A surface that mixes lysines with aromatic and aliphatic side chains poses an awkward problem for a binder. Charged groups need water or a counterion, nonpolar groups favor burial, and exposed strand edges offer hydrogen bonds only to a well-aligned partner. Such a site was presented by the Phage-Barnase-EndoU-ColicinE5/D-RelE like nuclease 3 domain-containing protein of an unclassified Bacteriovorax. All structures and binding effects described here were computed, not measured, and may be mistaken.

The target sequence, possibly a single domain of the protein, was: MKPTSLSEIKISPANIGIALITKLEIDLVHVNYGLDCNTKKYKGKARSNFSEVEIANIFSSLEGLFLNPTGKKDEYLYFAYKIKYLKKFHLLAFCIHKNSINTAGIITLYKIKN

The starting minibinder, 77 residues long, was: MLIYIWVNVIELEDDSWVVTVYDGRTRDIIAEPAETPSEEAAFEYARETVRETLGVDIEIERHPDHDGYYHYKVYRQ

Backbone model:
């Protein structure tokens, strides 16, 4: 399947313990709009307006941490971590394919209440 | 066989809720994350997902000491 909004961005290498990440794959529409679980459609109004650079900066804040996967499915390891960014907590979710360990696929970036 | 279900529920800044359902022992994702309009809807999504996927009804037992996560147990037999 070919996503219409997927982009790739190189980053300064980020060591997260189990992998050295040098590239991100980002679907900005998925990150910023949210998907209604009942209709399987994106909402008509964006929840957020993160840029690729902003997401990369947030991901890079993980450098030097030893992250354990929070979930797994098929050949992917899933990570979901609470990260403080601009004095607000966010939940960053990403995945790593076991056969492509230098690339992190950014799934979601949520702004957490409180 | 004892089956643990891990249900993570987090409130977002825009007053929506995100729920994720895992097998608590293996960390396998039972259902992809879902956005719901309320906390109650998030828990109902978790119950429905487990019922559809594993054929069991879960009772929600809150574990409030984990940052933004709630854990639930299901005992089978």
């Amino acid at each position: 399947m070919k996503p219409t909004s997927l982009s790739e961005i190189k980053i300064s290498p980020a060591n997260i313990g189990i992998a050295l990440i040098t590239k991100l794959e980002i679907d900005l529409v998925h990150v910023n709009y949210g998907l209604d679980c009942n209709t399987k459609k994106y909402k008509g109004k964006a929840r957020s307006n993160f840029s690729e650079v902003e997401i990369a900066n947030i991901f890079s804040s993980l450098e030097g941490l030893f992250l354990n996967p929070t979930g797994k499915k098929d050949e992917y390891l899933y990570f979901a971590y609470k990260i403080k960014y601009l004095k607000k907590f966010h939940l960053l979710a990403f995945c790593i394919h076991k056969n492509s360990i230098n690339t992190a696929g950014i799934i979601t970036l949520y702004k957490i209440k409180n | 066989m004892l089956i643990y279900i891990w249900v993570n529920v987090i409130e977002l800044e825009d007053d929506s809720w995100v729920v994720t359902v895992y097998d608590g022992r293996t960390r396998d994702i039972i259902a992809e994350p879902a956005e719901t309009p309320s906390e109650e809807a998030a828990f109902e999504y978790a119950r429905e997902t487990v019922r559809e996927t594993l054929g069991v009804d879960i009772e929600i037992e809150r574990h409030p000491d984990h940052d933004g996560y709630y854990h639930y147990k299901v005992y089978r037999q």

A script chose the mutations and applied them to the best design so far, called the baseline.

The first design changed binder glutamate 11 to serine and glutamate 35 to tryptophan. Glu11 had held target Lys113 by a salt bridge and backbone hydrogen bonding, while Glu35 had paired with target Lys43 and Arg47. The design came out behind in the prediction. It could not be placed reliably on the target, perhaps because it gave up acids at both positions while adding a bulky ring.

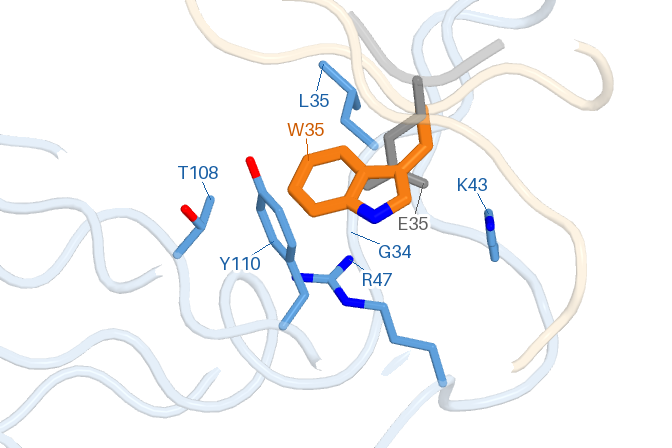
Glutamate 35 to tryptophan near target Lys43, Arg47 and Tyr110, with the old side chain gray, the new one orange and target residues blue. Only one of the repeated predictions is pictured each time, with dashes for its possible hydrogen bonds; the description keeps to bonds found in a majority of the models.

Next, tyrosine 22 was changed to valine and glutamate 32 to phenylalanine. The tyrosine had rested on target Thr70 and Gly71, and the glutamate had formed a salt bridge with target Lys73. The modelled interaction got stronger, and this became the baseline. Val22 only grazed Thr70, but Phe32 lay against target Lys73 and Tyr78, and binder Tyr69 reached target Lys82. Burying a ring plausibly repaid the lost ion pair, although the two mutations were not separated.

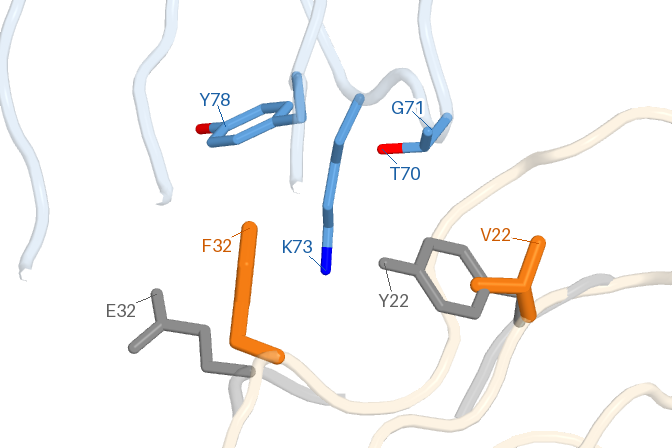
Glutamate 32 to phenylalanine and tyrosine 22 to valine, with target Thr70, Gly71, Lys73 and Tyr78.

Proline 33 to threonine was then combined with aspartate 67 to phenylalanine. The old residues had only brushed target Tyr110 and Lys82, respectively. This design outperformed the baseline in silico by a wide margin and replaced it. Thr33 packed against Tyr110 and made a backbone hydrogen bond to it, while Phe67 remained peripheral. Binder Phe32 left target Lys73 for Thr70 and Phe79, and binder Ile29 also reached Thr70. Removing proline's rigid ring may have let the loop settle more closely, though position 67 could have contributed.

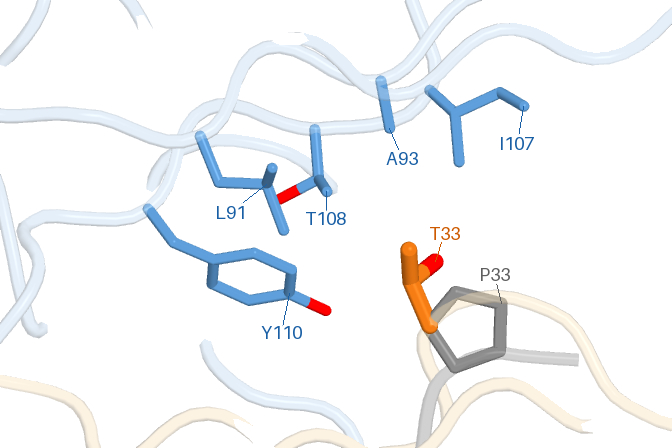
Proline 33 to threonine, with target Leu91, Ala93, Ile107, Thr108 and Tyr110.

Another design carried glutamate 35 to arginine and tyrosine 45 to methionine. Glu35 now paired with target Arg47 and hydrogen bonded through its backbone to target Cys37, on which the helix residue Tyr45 also rested. By the score, the design was far inferior. Arg35 lay against target Tyr42 and Tyr110, Met45 found no lasting partner, and binder Ile29 lost target Thr70. A positive charge near Arg47 and the missing ring were both plausible costs.

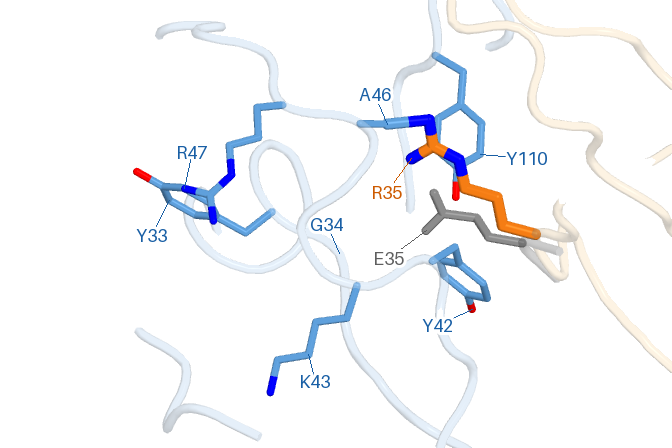
Glutamate 35 to arginine, with target Tyr42, Lys43, Arg47 and Tyr110.

Aspartate 15 to asparagine came with phenylalanine 32 to arginine. Asp15 had been a counterion to target Lys113, and Phe32 had nestled among target Thr70, Tyr78, Phe79, Ala80, Ala93 and Ile107. The modelled interaction got much weaker. Asn15 still hydrogen bonded to Lys113, but Arg32 merely skimmed target Lys73, and binder Thr33 lost its hydrogen bond. A charged group probably could not replace a ring in this largely nonpolar patch, and neutralizing Asp15 may have added to the cost.

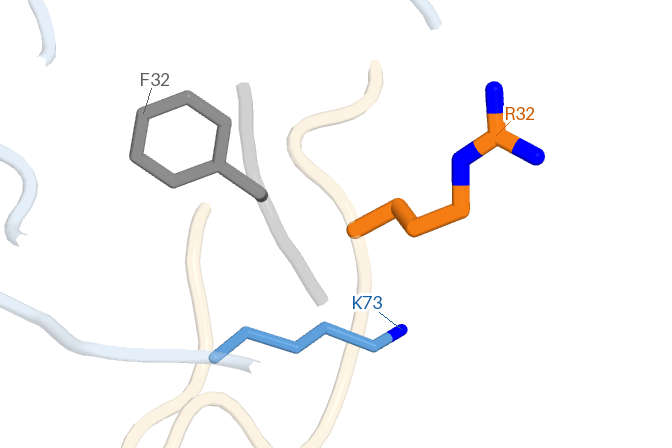
Phenylalanine 32 to arginine near target Lys73, with the old binder laid onto the new pose.

Glutamate 11, partner of target Lys113, was then mutated to methionine, and aspartate 28, partner of target Lys72, to glutamate. The pair was expected to hurt considerably. Met11 kept the backbone bonding and packing without the salt bridge, Glu28 kept its ion pair, and binder Arg27 lost a hydrogen bond to the backbone of target Pro69. These modest changes did not explain so large a drop.

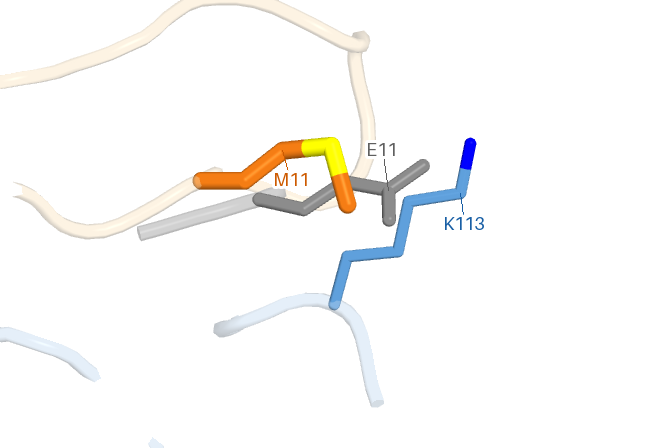
Glutamate 11 to methionine, with target Lys113.

Aspartate 14, which had lightly touched target Lys43 and Arg47, was changed to tyrosine, and phenylalanine 32, in its nonpolar patch, again to arginine. The design badly underperformed in silico. Tyr14 gained contact with target Arg47 and Lys111, but Arg32 ended up near the like charge of target Lys40. Binder Asp15 lost its salt bridge and Thr33 its hydrogen bond. The repeated decline with Arg32 suggested that the ring mattered, though that mutation was never made alone.

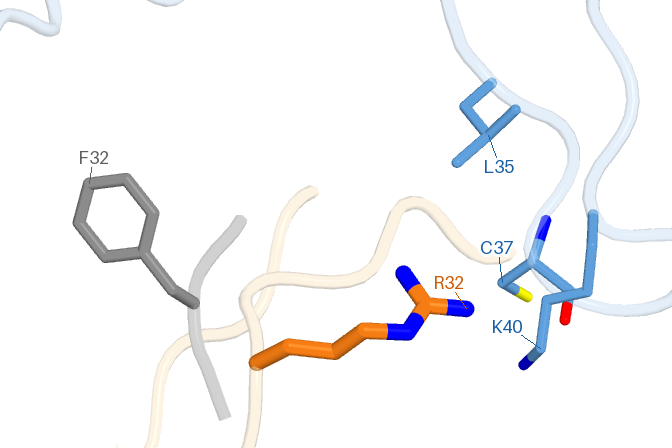
Phenylalanine 32 to arginine near target Leu35, Cys37 and Lys40, with the old binder laid onto the new pose.

The next design shortened glutamate 13 to aspartate and isoleucine 29 to valine. Glu13 had paired with target Lys88 and bonded to the backbone of Lys111, while Ile29 had covered target Thr70 through Lys73 and Tyr78. The prediction was essentially unchanged, and the baseline stayed. Asp13 preserved both polar interactions. Val29 lost Thr70 and Lys73 but retained Gly71, Tyr78 and backbone bonding to Lys72, which apparently sufficed.

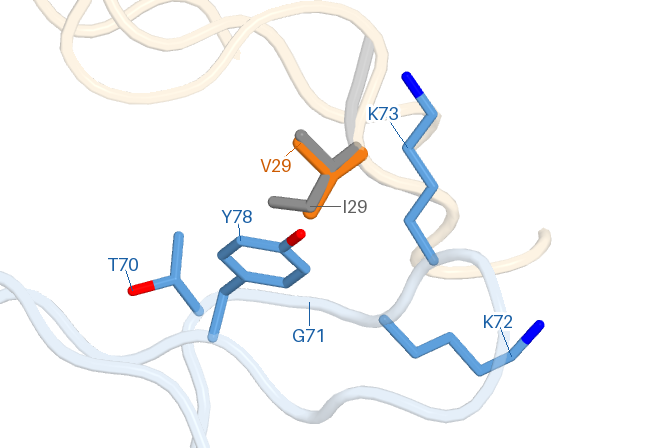
Isoleucine 29 to valine, with target Thr70, Gly71, Lys72, Lys73 and Tyr78.

Isoleucine 10, packed against target Leu91 and Ile112, was mutated to alanine, and glutamate 35, paired with target Arg47, to leucine. The design came out level in the prediction and was not kept. Ala10 lost contact, but the new leucine lay against target Gly34, Leu35, Arg47 and Tyr110. Binder Asp14 took over the salt bridge to Arg47, and binder Val18 reached Leu91. These gains may have offset the losses, which included Thr33's hydrogen bond.

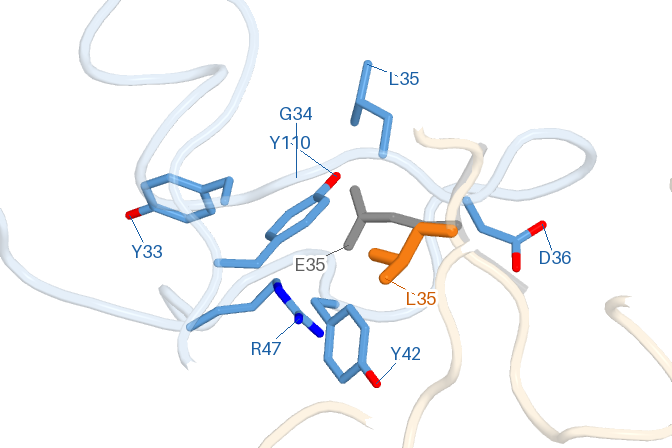
Glutamate 35 to leucine, with target Gly34, Leu35, Arg47 and Tyr110.

The same positions, with the same original contacts, were then changed differently: isoleucine 10 to lysine and glutamate 35 to aspartate. This design fell far behind in the prediction, and the model found no dependable binding arrangement. Lysine would have brought a charge against target Leu91 and Ile112, plausibly costlier than the gap left by alanine. Aspartate may also have been too short to replace either glutamate's reach or leucine's packing.

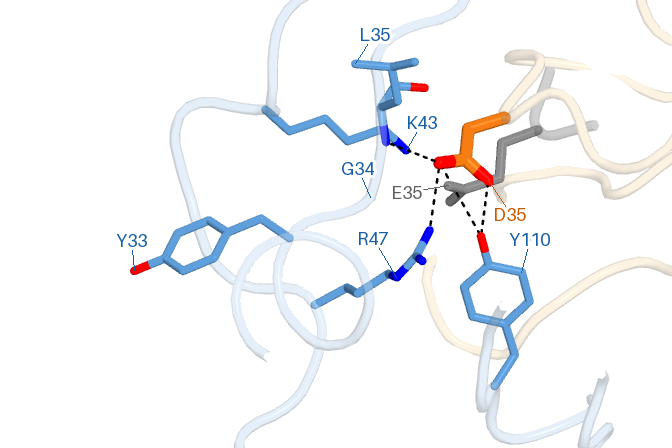
Glutamate 35 to aspartate, with target Leu35, Lys43, Arg47 and Tyr110.

Valine 22, at the fringe of target Thr70, was returned to tyrosine, while tyrosine 45, resting on target Cys37, was changed to lysine. The result was markedly inferior by the score. Tyr22 touched target Gly71, Lys45 made no stable contact, and binder Phe32 shifted from target Thr70 and Phe79 toward Lys73. The restored ring may have disturbed that loop, or the loss of Tyr45 may have been responsible.

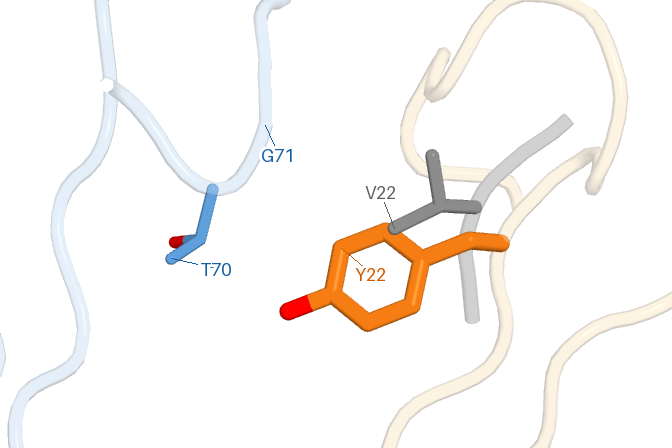
Valine 22 to tyrosine, with target Thr70 and Gly71.

A further design changed glutamate 11, beside target Lys113, to leucine, and isoleucine 29, spread over target Thr70 through Lys73 and Tyr78, also to leucine. It performed about as well as the baseline in silico and was set aside. Both leucines retained their backbone hydrogen bonds, and Leu29 still packed on target Gly71 and Tyr78. The salt bridge at position 11 thus seemed dispensable, making its loss an unlikely sole cause of the methionine design's decline.

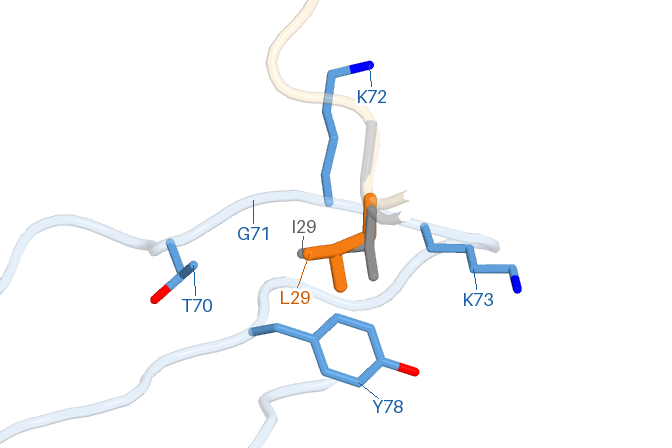
Isoleucine 29 to leucine, with target Thr70, Gly71, Lys72, Lys73 and Tyr78.

Threonine 26 to tryptophan accompanied tyrosine 45 to valine. Thr26 had scarcely reached target Lys72, and Tyr45 had leaned on target Cys37. The modelled interaction weakened sharply, leaving no trustworthy structure of the complex. Tryptophan may have crowded the loop, but every replacement of Tyr45 had now coincided with a large drop, hinting that its ring supported the contact or the binder's own fold.

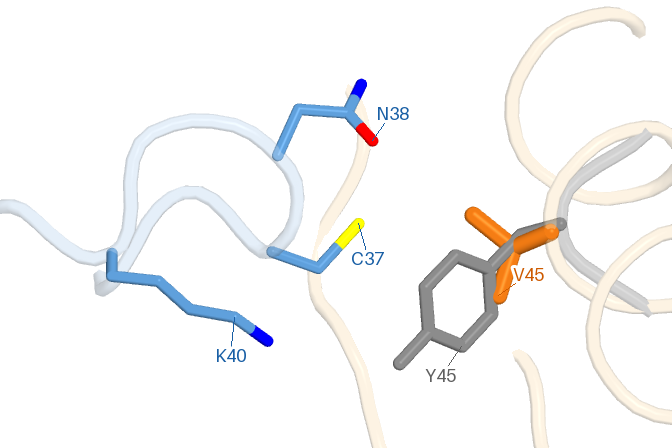
Tyrosine 45 to valine near target Cys37, Asn38 and Lys40, with the variant laid onto the earlier design's pose.

Arginine 27 to glutamine was paired with phenylalanine 67 to methionine. Arg27 had hydrogen bonded to the backbone of target Pro69, Thr70 and Lys72, while Phe67 had just grazed target Lys82. The mutations were expected neither to help nor to hurt, and were dropped. Gln27 kept only the backbone-to-backbone bonding with Lys72, and Met67 had no steady partner. Neither original side chain appeared essential.

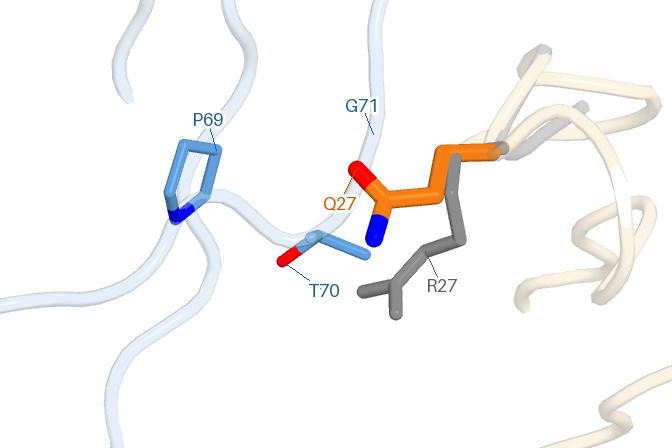
Arginine 27 to glutamine, with target Pro69, Thr70 and Gly71.

The binder acids paired with target Lys113 were then mutated together, glutamate 11 to aspartate and aspartate 15 to asparagine. The design came out far behind in the prediction, with its placement on the target uncertain. Shortening one acid and neutralizing the other may have left Lys113 without a good counterion. Aspartate also suits a strand poorly, which could have loosened the backbone pairing.

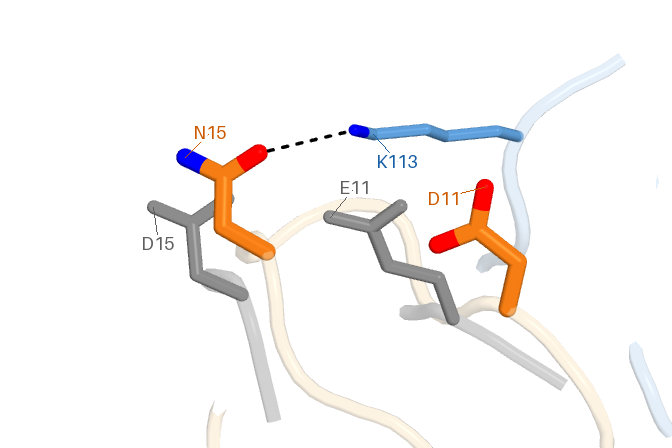
Glutamate 11 to aspartate and aspartate 15 to asparagine, with target Lys113.

Arginine 27, with its bonds to target Pro69, Thr70 and Lys72, was next changed to glycine, and threonine 36, which touched target Cys37, to alanine. By the score the two designs were about equal, so the baseline stood. Ala36 lost contact, binder Asp14 gained a salt bridge to target Arg47, and Gly27 still bonded to the Lys72 backbone. Position 27 seemed to act mainly through its main chain.

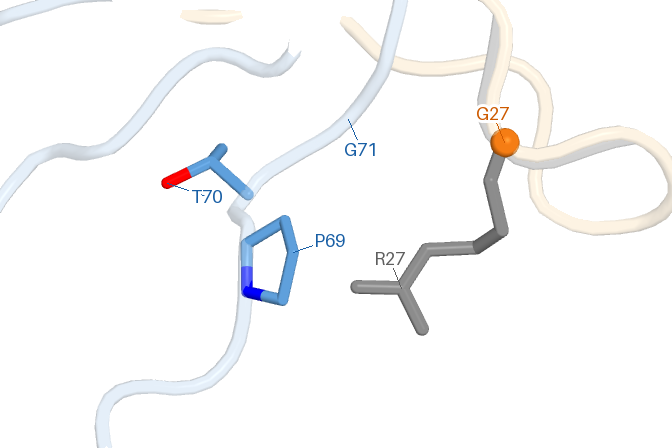
Arginine 27 to glycine, with target Pro69, Thr70 and Gly71.

Histidine 66 to aspartate was combined with tyrosine 69 to threonine. Neither residue had steadily touched the target in the baseline. The design outperformed it in silico and became the new baseline. The new residues also made no lasting contact, and binder Arg27 lost its bond to target Pro69, so the contacts did not explain the gain. Added negative charge might have suited the lysine-rich site from a distance.

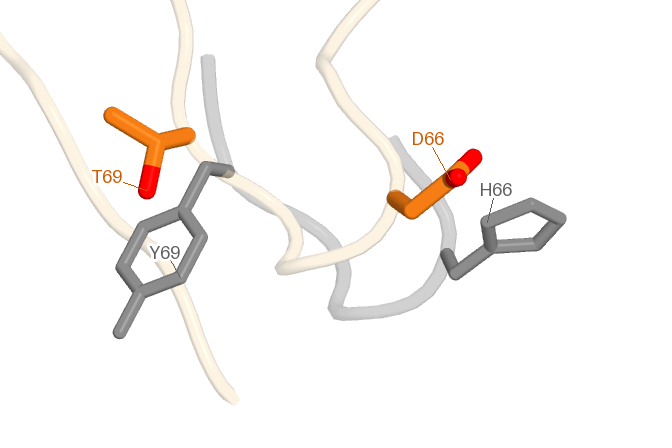
Tyrosine 69 to threonine and histidine 66 to aspartate, with no target residue close enough to be drawn.

Valine 9, which had no regular target partner, was changed to alanine, and threonine 33, packed and hydrogen bonded against target Tyr110, to leucine. The modelled interaction held steady, and the baseline was retained. Ala9 stayed out of contact. Leu33 lacked the hydrogen bond but packed on target Leu91 as well as Tyr110, while binder Ile29 and Phe32 lost some contacts. The new nonpolar contact may have balanced those losses.

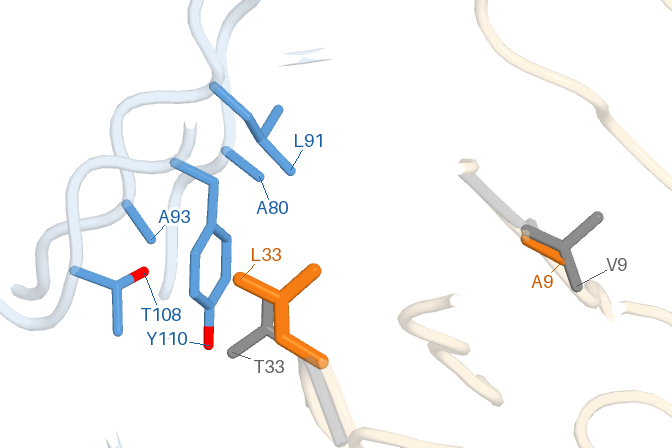
Threonine 33 to leucine and valine 9 to alanine, with target Ala80, Leu91, Ala93, Thr108 and Tyr110.

The best design overall therefore carried Val22, Phe32, Thr33, Asp66, Phe67 and Thr69. It was far superior to the start by the score, and its interface was predicted with confidence.

Its sequence was: MLIYIWVNVIELEDDSWVVTVVDGRTRDIIAFTAETPSEEAAFEYARETVRETLGVDIEIERHPDDFGTYHYKVYRQ

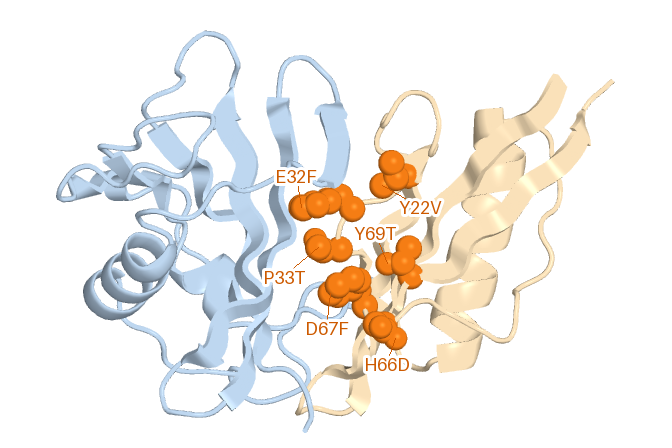
The whole final complex, with the target pale blue, the binder pale orange and the side chains that differ from the start as orange spheres.

The predictions favored a binder that paired its backbone with two target strands: positions 11 and 13 with target Lys113 and Lys111, and positions 27 and 29 with target Lys72. They favored phenylalanine at binder position 32, against target Tyr78, Phe79, Ala93 and Ile107, followed by threonine or leucine at 33, against target Tyr110. Position 29 accepted any branched aliphatic residue tried, and position 27 needed no side chain. Binder acids at 13, 15 and 28 met target Lys88, Lys113 and Lys72, while positions 11 and 35 accepted glutamate or leucine. The best design also kept nonpolar residues at 10, 12 and 18 against target Leu91, Ile112 and Tyr110, and its Asp66 and Thr69 were favored together for unclear reasons.

The predictions argued against positive charge at binder positions 10, 32 and 35, neutralizing Asp15, replacing Tyr45, and short polar residues at 11. Because mutations always came in pairs, these cautions remained inferences, firmest where the same position figured repeatedly in a predicted decline.